# Changes to a nanobody directed at a Pseudomonas SMI1/KNR4 family protein

The target was an SMI1/KNR4 family protein from Pseudomonas.

Target sequence: MLTLDDASQNIDIGDFSELERLAGGTLPNAFKVLYLRHNGGFPPSGDFDGDEYVFSINGFNPVKYGRPSIEQLLMRLGEEYSLLKGLVPFAYDDGGNTFMLSVRDADCGVVYLWIQGESRLEKVISSFEEFLSAVESGAEE

Starting nanobody, numbered sequentially along the chain: QLQLVESGGGLVQAGGSMRLSCAASRNFRIYEMGWHRQAPGKQRELVAKIRVGNIDYADSVKGRFTISRDNTKNTVYLQMNSLKVEDTAVYYCAAEDRRKGETYWGQGTQVTVSS

Predicted complex (target, then binder):
């Protein structure tokens, strides 16, 4: 089970409603389970395998609290980049790129990396549950 | 087993340019690919490394060297511009899996920069 260091203030199940409203979709249960245990924070390892490539991860952004919160990031990125609509920013890599969770009907649960310097999305893994498993496995070196 | 073959090295005048290639025996998507170099009597040092969305350079080559890859050709490149005599070294291609602590190395290609 993935643990995160230095989590922000705890939240409850009702605190996801604002984020789901802003995103226009429902968050996967695995996302809610993680964030109820640890509202953001830092994983113990930085490297993990996605479906096809190796990635790095630095930290998870918090819901509701923090500077910035996921809600703040979502509004900022959505204003600047229309192609990110329906994608929820929730984490970042060592290079300042943003992990995005889809809540769109067509690909709900898929995790992408938004590579801002190239203005493109790279698929990371097919579900949030698989994403958490991959990050946890990277820590078990 | 992943095999790496470097090419493109040789003799070049200071201020010149050279492109190194590293052909992999199969796709290298699960590895962090990179270039290292070793000058005579010195330790091998990182020059550049690349993964999806992230490229890192040694300070000594930043702005002069560019790493890139072509996943369809299973090939990694190092474009070296504004070459200096201190860039003289054997250049090695590397594929690293940091989770397993494994690194695959090519046999190297000599780059010699003359004044």
């Amino acid at each position: 089970m993935l643990t995160l260091d230095d989590a922000s203030q705890n939240i409850d199940i009702g605190d996801f409603s604002e984020l789901e409203r802003l995103a226009g979709g429902t968050l996967p249960n695995a996302f809610k389970v993680l964030y109820l245990r640890h509202n953001g924070g830092f994983p113990p390892s930085g490297d993990f395998d996605g479906d096809e490539y190796v990635f790095s991860i630095n930290g998870f952004n918090p819901v509701k609290y923090g500077r910035p919160s996921i809600e703040q990031l979502l509004m900022r990125l959505g204003e600047e980049y229309s192609l990110l609509k329906g994608l929820v920013p929730f984490a970042y890599d060592d290079g300042g790129n943003t992990f995005m969770l889809s809540v769109r009907d067509a690909d709900c649960g898929v995790v992408y990396l938004w590579i801002q310097g190239e203005s493109r999305l790279e698929k990371v893994i097919s579900s949030f549950e698989e994403f958490l498993s991959a990050v946890e496995s990277g820590a078990e070196e | 087993q992943l095999q790496l073959v470097e090419s493109g090295g040789g003799l070049v005048q200071a201020g010149g340019s050279m492109r190194l290639s590293c052909a992999a025996s199969r796709n290298f998507r699960i590895y962090e690919m990179g270039w290292h170099r070793q000058a005579p009597g010195k330790q091998r040092e990182l020059v550049a490394k690349i993964r999806v969305g992230n490229i890192d350079y040694a300070d000594s080559v930043k702005g002069r060297f560019t790493i890139s890859r072509d996943n369809t050709k299973n090939t990694v490149y190092l474009q070296m511009n504004s070459l200096k005599v201190e860039d003289t070294a054997v250049y090695y291609c590397a594929a690293e899996d940091r989770r397993k602590g494994e690194t695959y190395w090519g046999q190297g290609t000599q780059v010699t920069v003359s004044s």

Nothing was measured experimentally: all structures and binding outcomes were predicted by computation.

1. N54→I changed a binder CDR2 asparagine that hydrogen-bonded to target D93 and the backbone of target G95. Carrying this change, the binder was predicted to bind worse than the starting design. The mutant could not be placed reliably on the target. Isoleucine has no polar side-chain group, so lost hydrogen bonds may have mattered in this background. The starting sequence remained the working design.

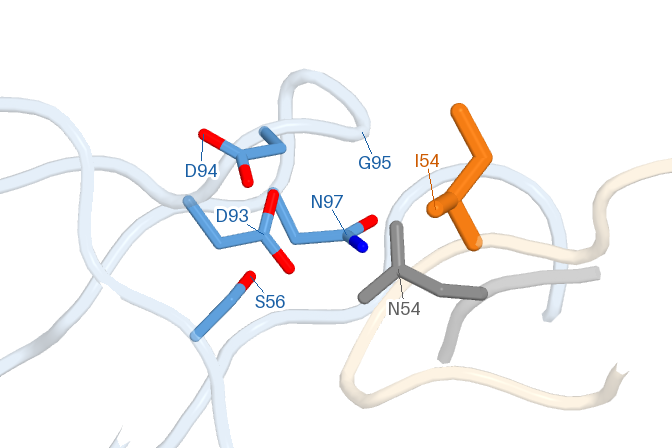
N54→I overlaid on the earlier pose near target D93 and G95, with the old side chain gray, the new one orange and target residues blue. In every panel, a dashed line is a polar contact in that particular model; a bond that most other predictions lack is treated as absent in the text.

2. Y31→N replaced a CDR1 tyrosine that only grazed target V54. The sequence containing it bound more loosely in the prediction and was dropped. No dependable binding arrangement emerged. So faint a contact hardly explained the loss, although the ring might have supported the binder's own loops.

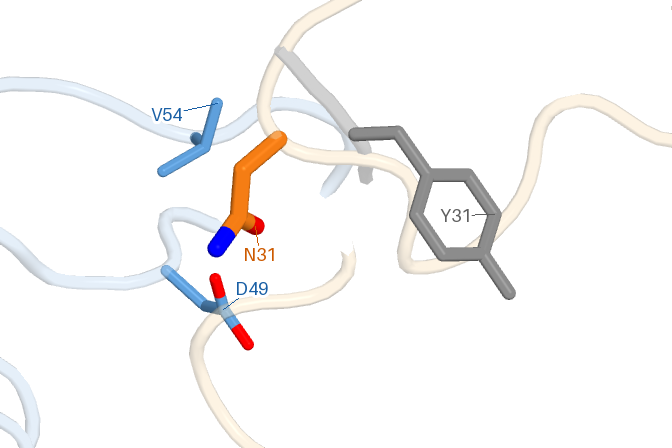
Y31→N overlaid on the earlier pose, with target D49 and V54.

3. V52→H altered a CDR2 valine nestled against target Y53, F55 and E122. Introducing histidine decreased the computed affinity, and valine was retained. The mutant's position was uncertain, but a larger, more polar ring probably fitted this partly aromatic site poorly.

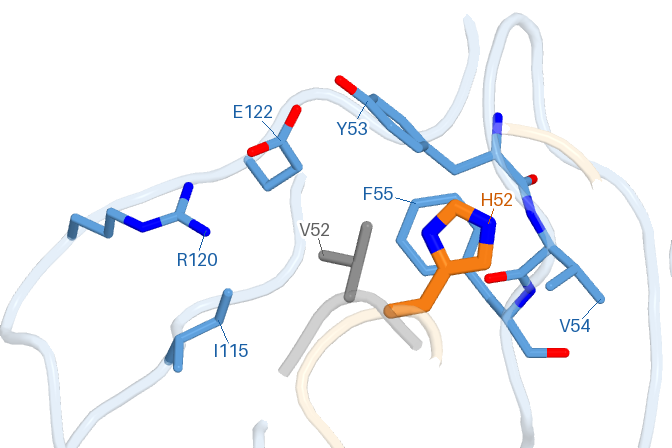
V52→H overlaid on the earlier pose, with target Y53, F55 and E122.

4. R29→G + N54→I replaced the CDR1 arginine lying against target Y53 and the asparagine bonded to target D93 and G95. With both applied, predicted binding was enhanced, and this mutant became the working design. Binder G29 formed a backbone-to-backbone hydrogen bond with target V54, I54 rested on target G95, and binder R99 gained a salt bridge to target E141. Since N54→I alone had been unfavorable, the gain presumably depended on glycine, which may have let the backbones approach. Whether isoleucine helped alongside it was unresolved.

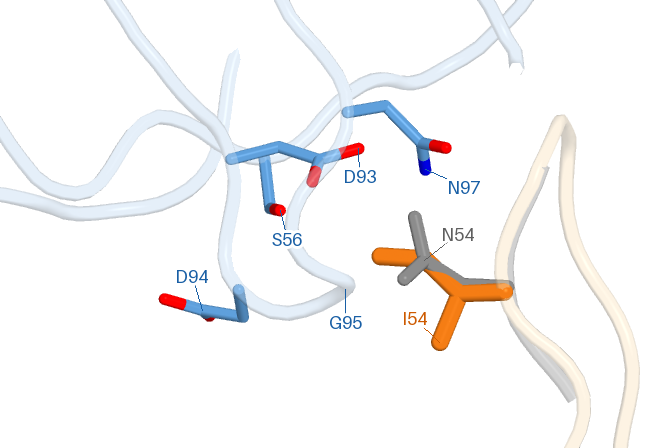
N54→I beside target D93, D94 and G95.

5. D56→Y changed a CDR2 aspartate that had no persistent contact with the target. With tyrosine engineered in, the binder was predicted to be a tighter partner, and the change was carried forward. Y56 made no lasting contact either. Elsewhere, binder R51 hydrogen-bonded to the backbone of target F55, I54 reached target D93, and R99 reached target G138. The benefit seemed indirect, perhaps arising from less negative charge facing an acidic target.

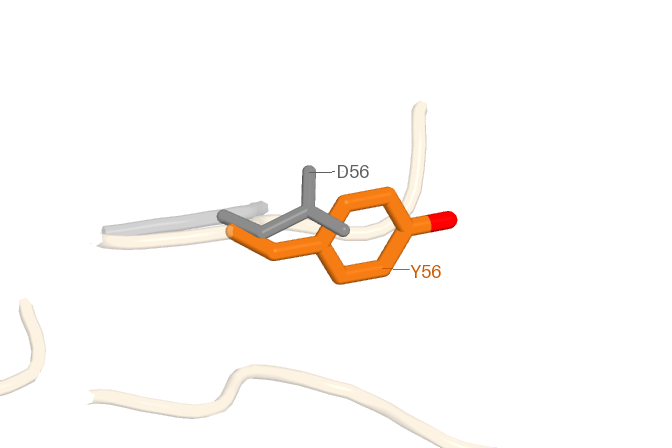
D56→Y, with no target residue near enough to be drawn.

6. R99→Y replaced a CDR3 arginine that formed salt bridges with target D49 and E141 and leaned against target G138 and E141. Carrying tyrosine, the binder was predicted to bind far worse than the working design, so arginine stayed. No trustworthy pose was obtained. A neutral ring cannot form salt bridges, which likely accounted for the loss.

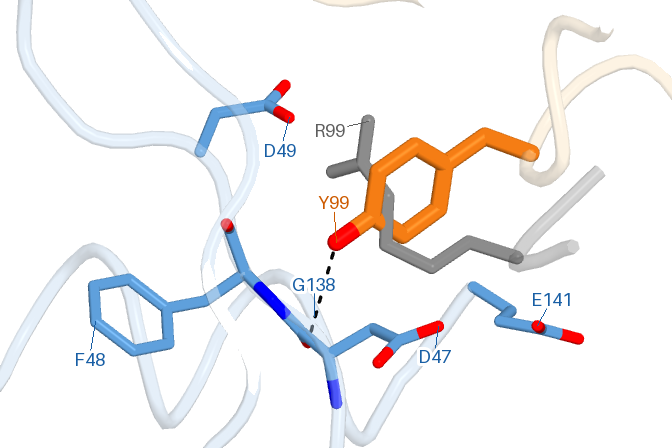
R99→Y among target D47, D49, G138 and E141.

7. G29→R restored the original arginine where glycine bonded to the backbone of target V54. The sequence containing it bound far more loosely in the model and was set aside. R29 kept that bond and touched target E52 and Y53, but binder R51 lost its bond to target F55, and R99 lost contact with target G138. This reversal isolated the value of glycine and suggested that a side chain here disturbed the fit elsewhere.

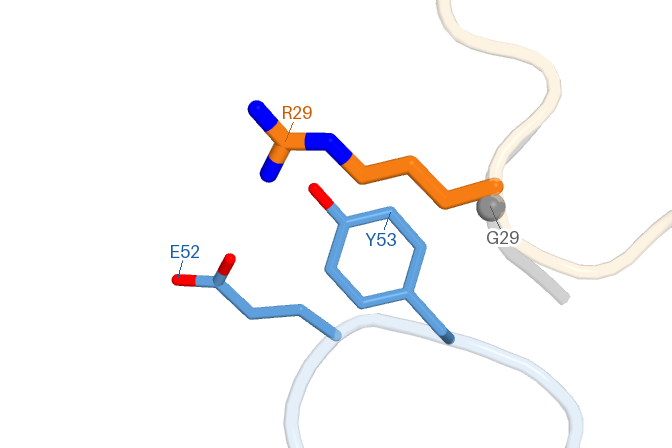
G29→R next to target E52 and Y53.

8. G29→K put lysine in place of the same glycine, the backbone partner of target V54. Introducing it sharply decreased predicted affinity, and glycine was kept. K29 lay against target E52 and Y53 and formed a salt bridge with E52. However, the V54 bond disappeared, as did the same contacts with target F55 and G138. A favorable charge pair apparently could not offset the added bulk.

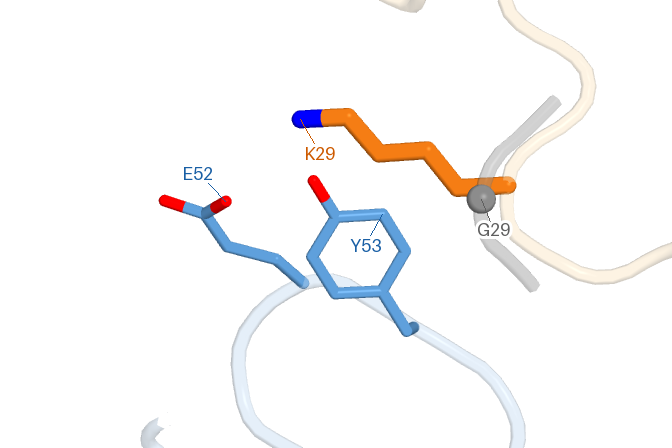
G29→K next to target E52 and Y53.

9. I54→S + R99→N exchanged the isoleucine resting on target D93, D94 and G95 and the arginine paired with target D49 and E141. With both applied, modelled binding was greatly reduced, and neither was kept. The binder could not be positioned with confidence. Losing the positive charge was a plausible cause, given mutant 6, but the effects of the changes could not be separated.

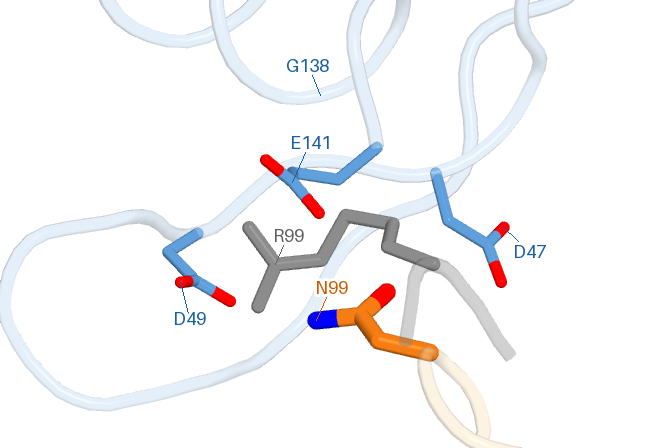
R99→N with target D47, D49, G138 and E141.

10. V52→A shortened the valine seated against target Y53, F55 and E122. With alanine built in, the binder was expected to be a much looser partner, and the change was rejected. No reliable complex emerged. Together with the histidine result, this suggested that the site needed a nonpolar side chain large enough to fill it without crowding.

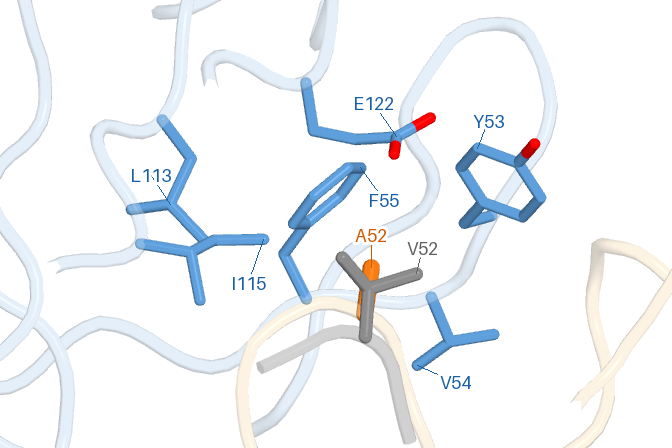
V52→A facing target Y53, F55 and E122.

11. R99→I substituted a branched hydrocarbon for the arginine bridging target D49 and E141. Carrying it, the binder was computed to bind much worse than the working design, which stayed unchanged. The mutant's placement was unresolved. Hydrophobic bulk seemed a poor substitute for charge among these acidic residues.

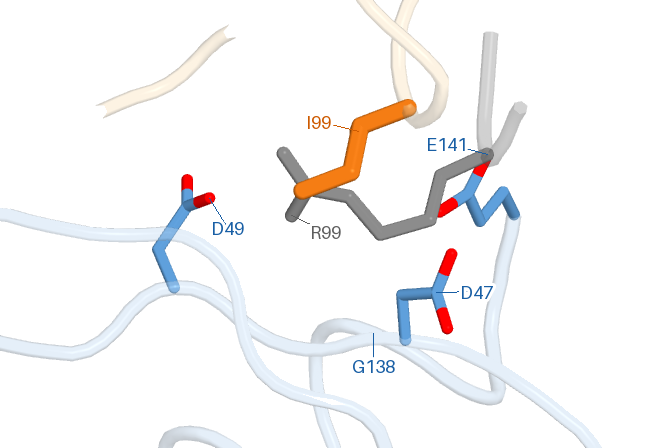
R99→I with target D47, D49, G138 and E141.

12. D97→Y changed a CDR3 aspartate that lacked any stable contact with the target. The sequence containing it was predicted to bind more tightly and became the working design. Y97 hydrogen-bonded to target D49, already a partner of binder R99. The gain may have reflected this new bond, the removal of a negative charge near an acidic loop, or both.

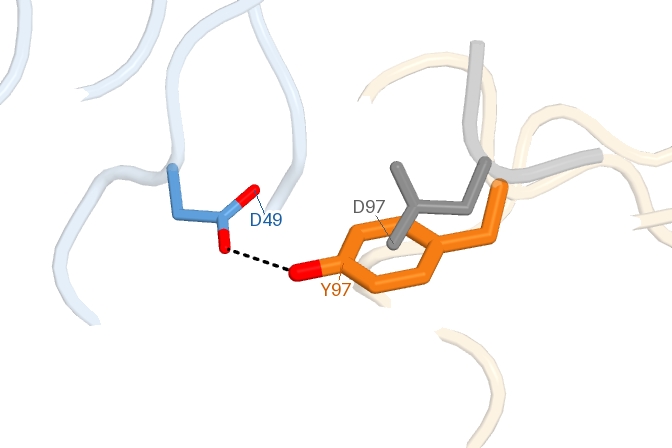
D97→Y beside target D49.

13. R51→N replaced a CDR2 arginine that formed a salt bridge with target D47 and lay against target V54. Introducing asparagine greatly decreased the expected affinity, so arginine was retained. The prediction did not settle on a credible pose. Short and neutral, asparagine probably reproduced neither the charge pairing nor the reach of arginine.

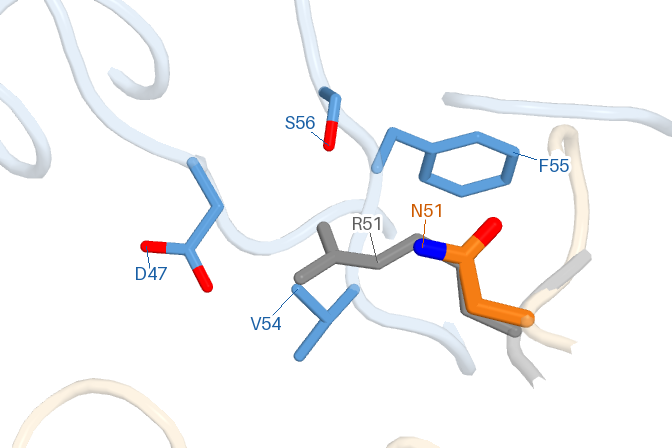
R51→N near target D47, V54 and F55.

14. R99→F changed the arginine that by then touched target D47, G138 and E141 while forming salt bridges with D49 and E141. With phenylalanine in place, predicted binding was strongly reduced, and the mutant was discarded. F99 pressed against target D47, F48, D49, G138 and E141 but made no salt bridge. Broad surface contact apparently did not compensate for the missing charge.

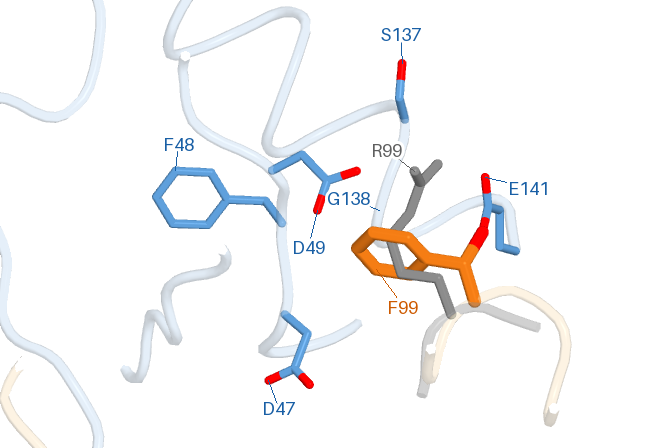
R99→F among target D47, F48, D49, G138 and E141.

15. Y31→V replaced the tyrosine that lightly brushed target V54. With valine engineered in, the binder was modelled as a far looser partner, and tyrosine stayed. No convincing placement was found, and direct contacts again offered little explanation. Polar and nonpolar replacements had now both been unfavorable, consistent with a structural role for the larger aromatic side chain.

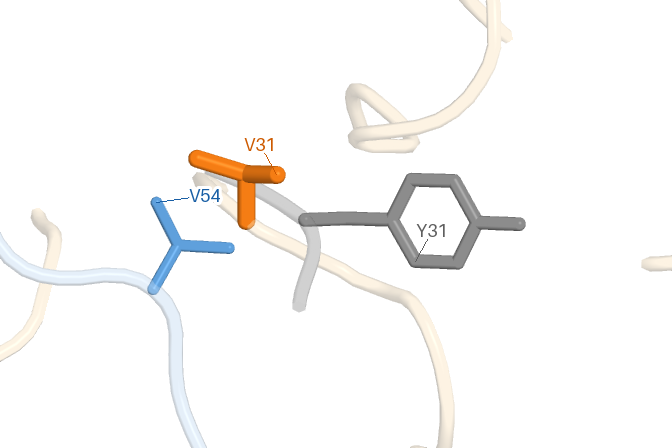
Y31→V beside target V54.

16. G29→A + R99→L altered the glycine bonded to the backbone of target V54 and the arginine paired with target D49 and E141. Carrying both, the binder was predicted to bind worse than the working design, and neither was adopted. A29 touched target E52 and Y53 without the backbone bond, while L99 met target D47, F48 and G138 without salt bridges. Either loss could have contributed. The contacts did not explain why the decline was milder than for single changes at these positions.

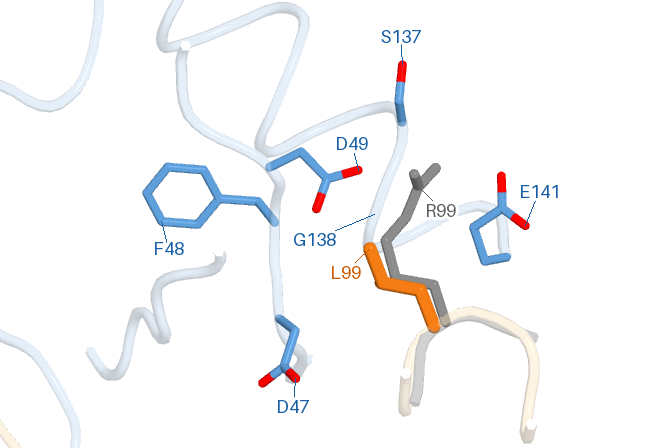
R99→L with target D47, F48, D49 and G138.

The best design overall was mutant 12, which carried R29→G + N54→I + D56→Y + D97→Y. It was predicted to bind far better than the starting nanobody, and its interface was modelled with confidence.

Final sequence: QLQLVESGGGLVQAGGSMRLSCAASRNFGIYEMGWHRQAPGKQRELVAKIRVGIIYYADSVKGRFTISRDNTKNTVYLQMNSLKVEDTAVYYCAAEYRRKGETYWGQGTQVTVSS

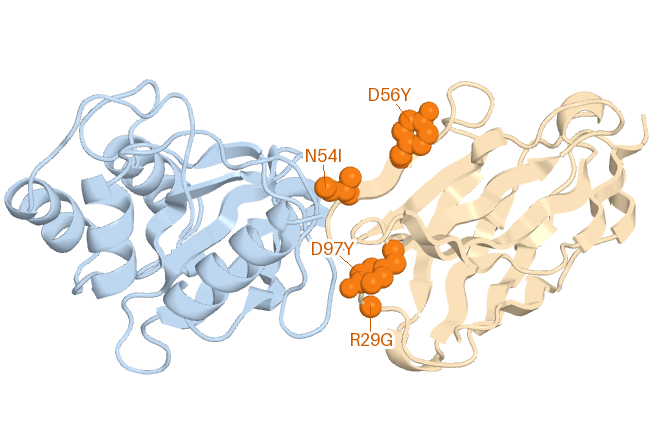
The whole final complex, with the target pale blue, the binder pale orange and side chains that differ from the start as orange spheres.

Against this target, the predictions favored long, positively charged side chains at binder positions 51 and 99, where arginine paired with target D47 and with target D49 and E141, respectively. They also favored a compact, nonpolar valine at 52 against target Y53, F55 and E122, and glycine at 29 against the backbone of target V54. Hydrogen bonds from the binder's G53 backbone to target N97 and from framework N71 to target Y53 also supported the modelled interface, although neither position was varied. Binder I54 covered target D93 to G95, but its own benefit was not established.

Tyrosine was preferred to aspartate at binder position 97, where it reached target D49, and at 56, where its effect appeared indirect. The predictions argued against neutral replacements at binder positions 51 and 99, adding a side chain at 29, shrinking 52 or making it bulky and polar, and removing the ring at 31, however little it touched the target.